# Editing a helical minibinder against cytochrome c

The starting design was a 93-residue minibinder that laid its first helix across helices and loops of cytochrome c from Chromatiales.

Target: MRLSMLVILMGLCVLPAQAQPPAPPPDHRQMVEMPELQRELLRQEMQEHLIAYQRILDHLSRGEIAEAGDFAEQTMGVSTMGKHREITQGMGPGRFMPAGMRQMAFTMHETASEFAQVAQEEDMPKALRALHELTSTCVGCHMSFRTR

Starting design: ELYSEDMTEDEKAALYEYLEEEFFKYYHKLKMKYKKAIRKALKNGDDKAAEEALEKLNELEKQKAEEQKKLEELADNPEEFQKLLEEFKKKFA

At one end of this helix, binder A14 and E17 met the loop at target G90 and G92. In the middle, binder F24 rested against target M81 and F106, flanked by salt bridges from binder E20 to target R102 and from binder E21 to target R85. At the far end, binder K31, K35 and R39 faced the acidic target residues E114 and E121.

All structures and binding effects were computed, not measured. Each variant was compared with the parent sequence, the best design up to that point. Below, residues belong to the binder unless marked as the target's.

## E21→D/F24→V

This variant's predicted affinity for the target increased. The shorter D21 kept the salt bridge to target R85, while V24 still reached target M81 and F106 and added target E110. An aromatic ring thus appeared unnecessary, although neither edit was tested alone. The variant became the parent sequence.

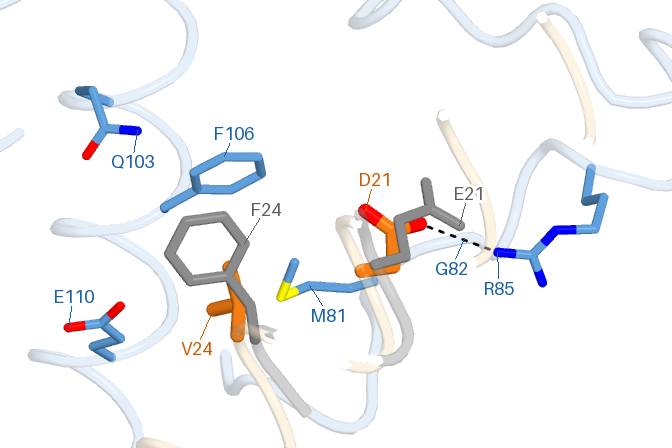
E21→D/F24→V near target M81, R85, F106 and E110, with old side chains gray, new ones orange and target residues blue. The close-ups each come from a single predicted structure, whose polar contacts are dashed; the text goes by what most predictions agree on, which may be fewer bonds.

## Y18→F/D21→A

The binder with Y18→F/D21→A was expected to bind less avidly than the parent sequence. Y18 had lain against target R85, and D21 had paired with its charge. No reliable pose emerged, so the missing carboxylate was only a plausible cause.

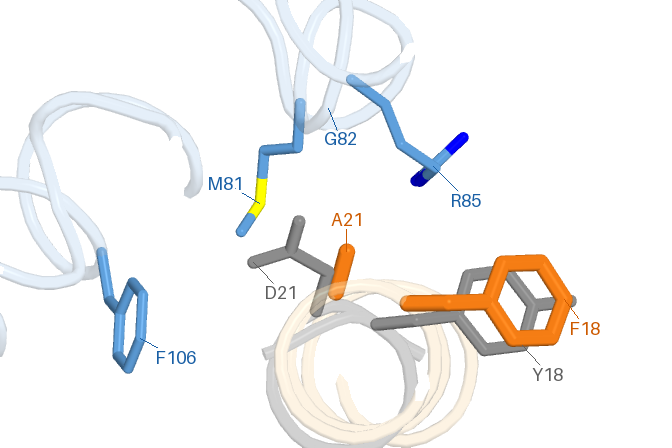
Y18→F/D21→A beside target M81, R85 and F106.

## A14→Q/D21→Q/V24→L/M32→S

These edits seemed to leave modelled affinity far lower, and the binder could not be placed with confidence. They enlarged the side chains facing target G90 and F106, neutralized the partner of target R85 and shortened the residue against target E114 and Q117. Any of these could have contributed.

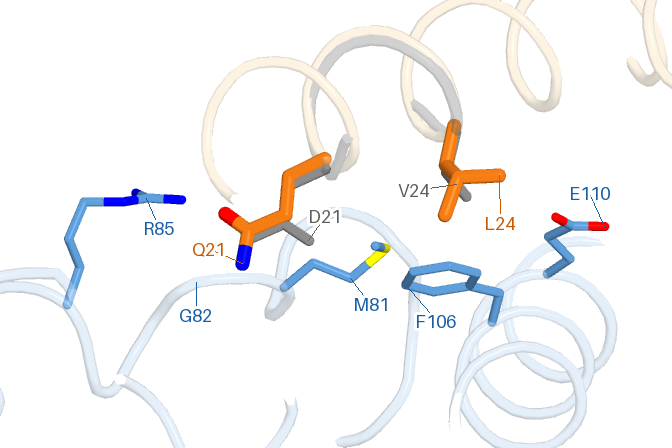
D21→Q/V24→L overlaid on the parent's pose, near target M81, R85 and F106.

## E17→Q/H28→V

The predicted outcome for E17→Q/H28→V, relative to the parent sequence, was a large gain. Q17 retained the hydrogen bond to the backbone of target G92 and also leaned on target R95. V28 stayed against target V78 and E110 but left target S113, and K31 gained a salt bridge to target E110.

An amide can donate a hydrogen bond to a backbone carbonyl, and valine suits a nonpolar neighbor such as target V78, so either edit may have helped. Both were carried forward.

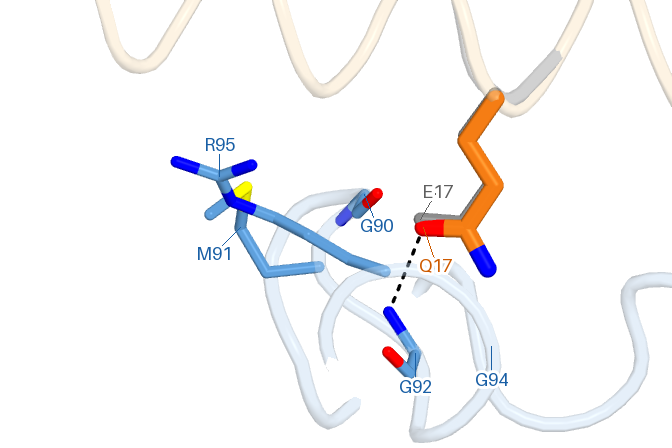
E17→Q beside target M91, G92 and R95.

## A13→G/D21→E

This variant's computed affinity was roughly maintained. G13 only grazed target M91, where alanine had packed, and E21 kept the bridge to target R85 while losing contact with target M81. Either acid appeared able to serve that arginine. The parent sequence was retained.

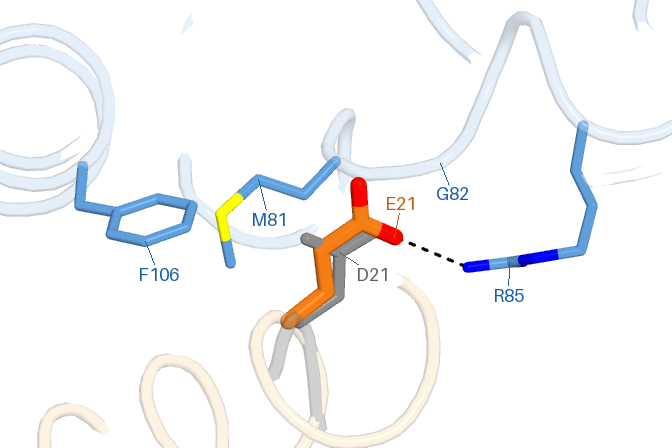
D21→E near target M81 and R85.

## E20→D/M32→I

With E20→D/M32→I, the binder was predicted to bind far less avidly. E20 had bridged to target R102 and rested on target F106, while M32 had lain against target S113 and Q117. A shorter acid might fall short of the arginine, and a β-branched residue might fit poorly, but the pose was too uncertain to tell.

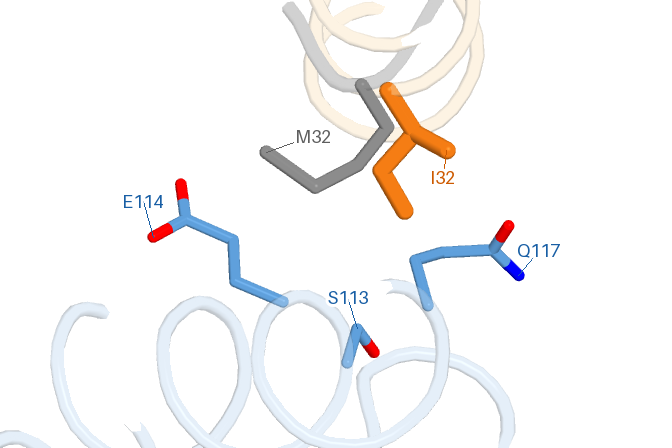
M32→I near target S113, E114 and Q117.

## V24→G/Y27→H/M32→T/K36→V

This combination appeared to leave predicted affinity much lower, and it gave no dependable pose. Y27 and K36 had only brushed the target, whereas V24 and M32 had been seated against it. Lost nonpolar packing was therefore a reasonable explanation, perhaps compounded by glycine weakening the helix.

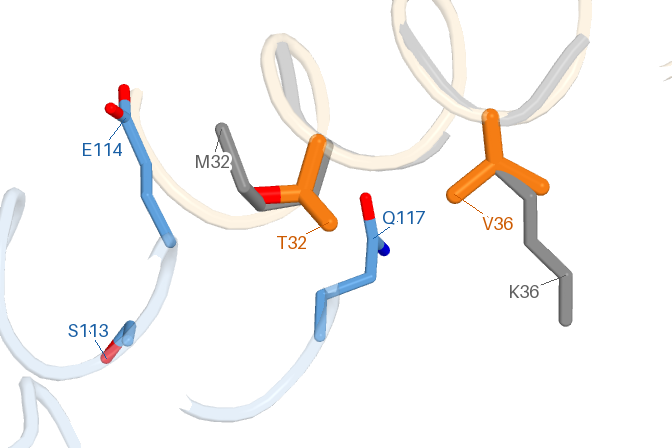
M32→T/K36→V overlaid on the parent's pose, near target S113, E114 and Q117.

## K25→S/M32→F/E72→D/D76→E

Against the parent sequence, the computed result was a large loss. K25 had lain along target V78 and M81 and hydrogen-bonded to the latter's backbone, but S25 scarcely reached that methionine. F32 found target V78, yet the binder shifted and lost contacts with the target loop from G90 to G92. Positions 72 and 76 had been peripheral, suggesting that the first-helix edits mattered more.

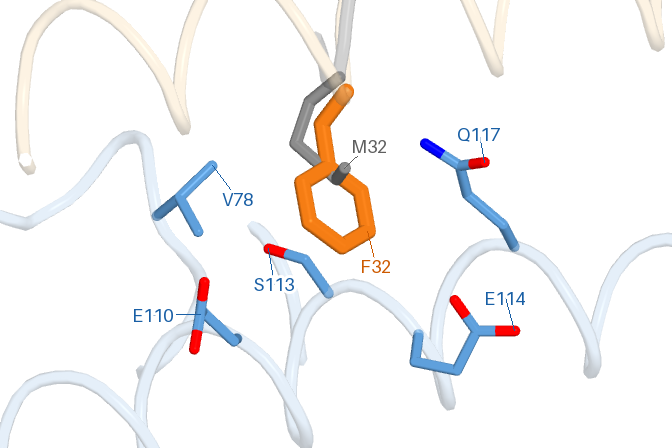
M32→F near target V78, S113, E114 and Q117, with the parent overlaid on the new pose.

## S4→N/Y18→F/Y27→A/R39→K

This variant's predicted affinity decreased. F18 still met target R85, and K39 kept the bridge to target E121 but lacked arginine's hydrogen bond to target Q117. N4 and A27 made no stable target contact. Elsewhere, K64 replaced K31 as the partner of target E110, and K35 lost its bridge to target E114. No single cause stood out.

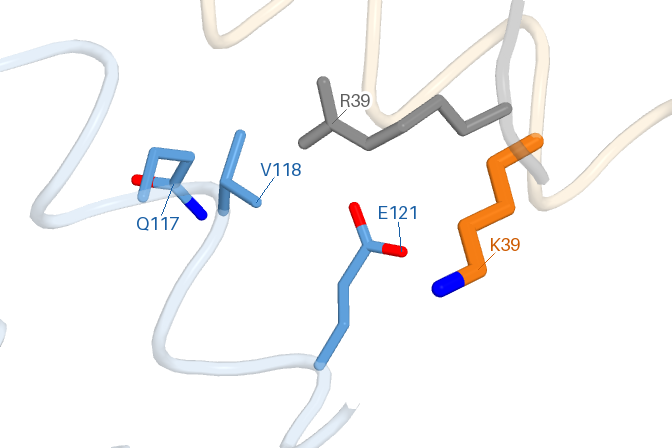
R39→K beside target Q117, V118 and E121.

## Q17→T/R39→Y

The binder with Q17→T/R39→Y was expected to bind about as avidly as the parent sequence, which was kept. T17 gave up the hydrogen bond to target G92, and Y39 touched target E121 without pairing with its charge. A new salt bridge from D21 to target R102 may have compensated.

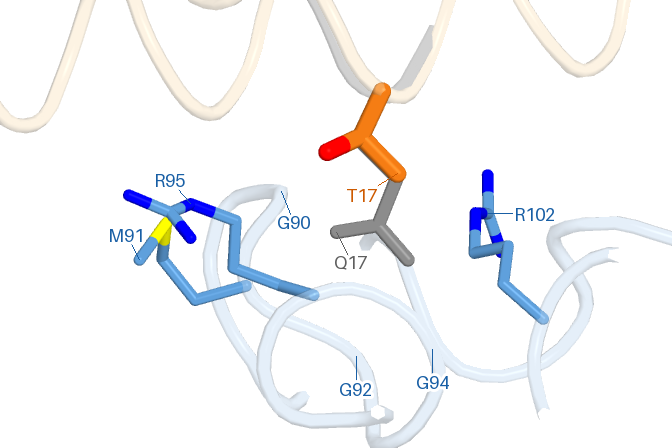
Q17→T near target G92, R95 and R102.

## A13→Y/E20→T

These edits seemed to leave computed affinity far lower. Y13 added hydrogen bonds to the backbone of target G94 and R95, but Q17 lost its bond to target G92. T20 remained against target F106 while forfeiting the salt bridge to target R102. The new loop contacts apparently did not make up for those surrendered.

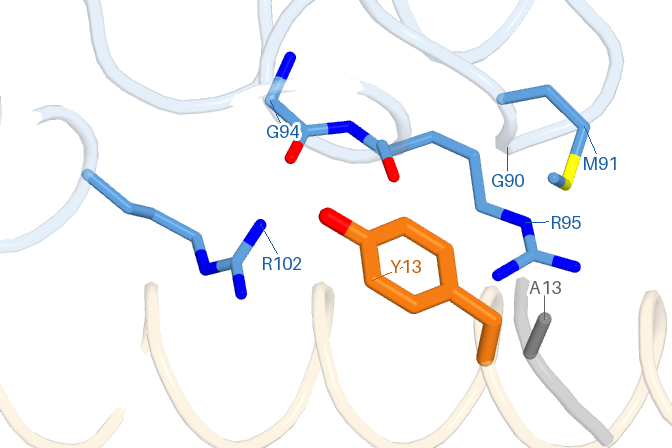
A13→Y beside target M91, G94 and R95.

## A14→T/K25→Y

The modelled outcome for A14→T/K25→Y was a large loss relative to the parent sequence. T14 lacked alanine's contact with target G90, and Y25 lay against target M81 and R85 without lysine's backbone hydrogen bond. The binder shifted and loosened its hold on the target loop. Both replacements of K25 thus accompanied a shift, suggesting an anchoring role, although neither was isolated.

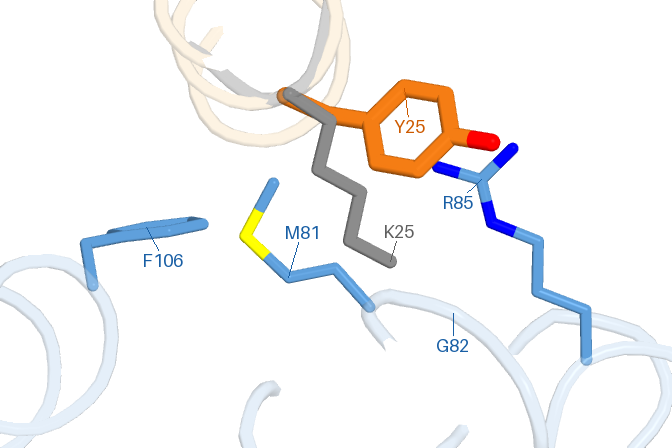
K25→Y near target M81 and R85, with the parent overlaid on the new pose.

## D21→E/M32→L/R39→K/E67→I

This variant's predicted affinity increased. L32 preserved methionine's contacts with target S113 and Q117 and added target E114. E21 and K39 maintained the bridges to target R85 and E121, respectively. I67 made no stable target contact, but its neighbor Q68 gained a hydrogen bond to target Q103.

Leucine may have fitted the surface better, though credit could not be assigned to one edit. The variant became the parent sequence.

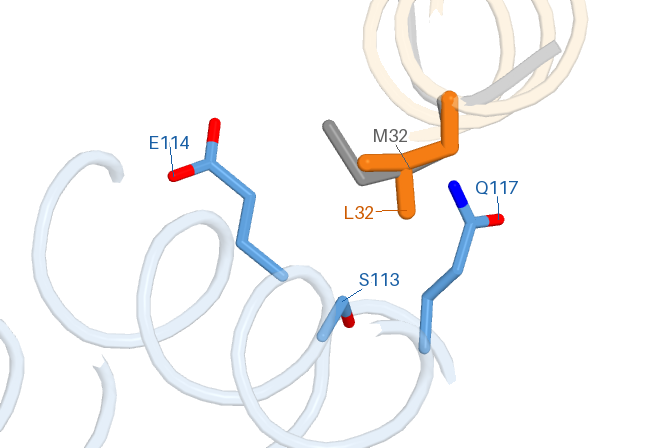
M32→L beside target S113, E114 and Q117.

## E21→M/L32→M

With E21→M/L32→M, the binder was predicted to bind less avidly. M21 rested on target M81 and G82 but could not pair with the charge of target R85. M32 lost leucine's contact with target S113 and the backbone hydrogen bond to target Q117. Either change could explain the decline.

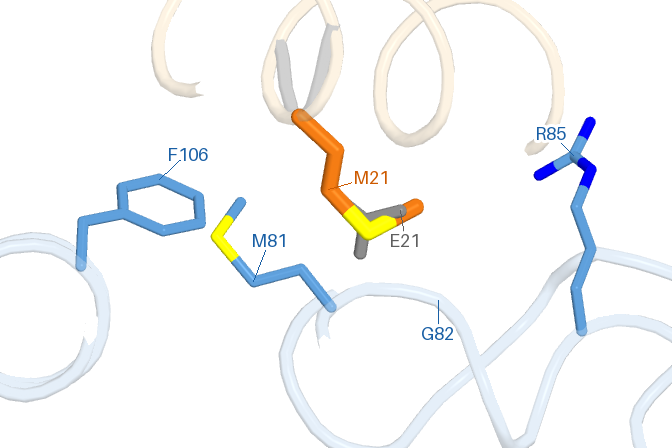
E21→M near target M81, G82 and R85.

## A13→G/A49→K

This pair appeared to leave modelled affinity about where it was. Position 13 only skimmed the target as either alanine or glycine, and position 49 had no lasting contact before or after, which probably explained the tolerance. Neither edit was kept.

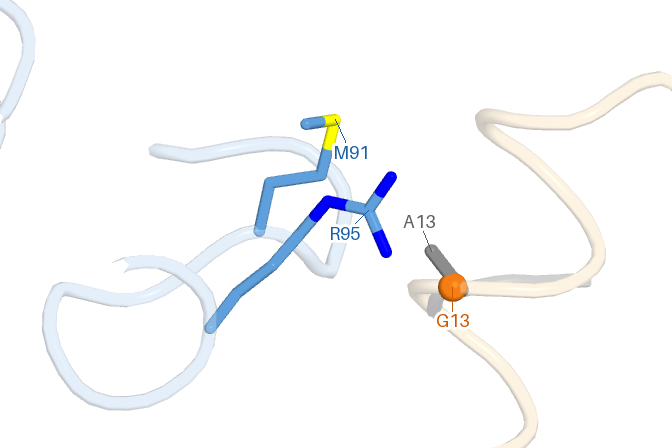
A13→G near target M91 and R95.

## The final design and what the target favored

The best design carried E17→Q/F24→V/H28→V/M32→L/R39→K/E67→I, with position 21 restored to glutamate. Its interface was confidently modelled, and it was predicted to bind far better than the starting design.

Final design: ELYSEDMTEDEKAALYQYLEEEFVKYYVKLKLKYKKAIKKALKNGDDKAAEEALEKLNELEKQKAEIQKKLEELADNPEEFQKLLEEFKKKFA

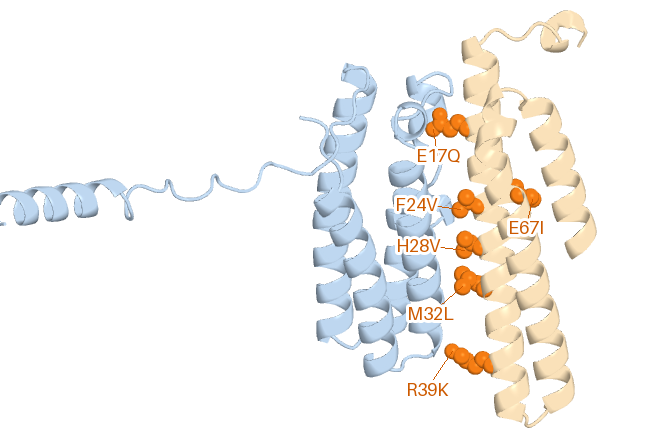
The final complex, with the target pale blue, the binder pale orange and side chains that differ from the start as orange spheres.

The predictions favored a helix with compact nonpolar side chains at its center: V24 against target M81 and F106, V28 against target V78, and L32 along target S113, E114 and Q117. Complementary charges flanked them, with E20 facing target R102, either acid at position 21 facing target R85, K31 facing target E110 and E114, and K39 facing target E121. Q17 and K25 hydrogen-bonded to the target's loop backbone, although Q17 and the charge at position 39 appeared replaceable.

Because every variant combined edits, the features to avoid remained inferences. The predictions disfavored variants that neutralized position 21, shortened E20, replaced K25, enlarged A14, or put a small polar, β-branched or aromatic residue at position 32.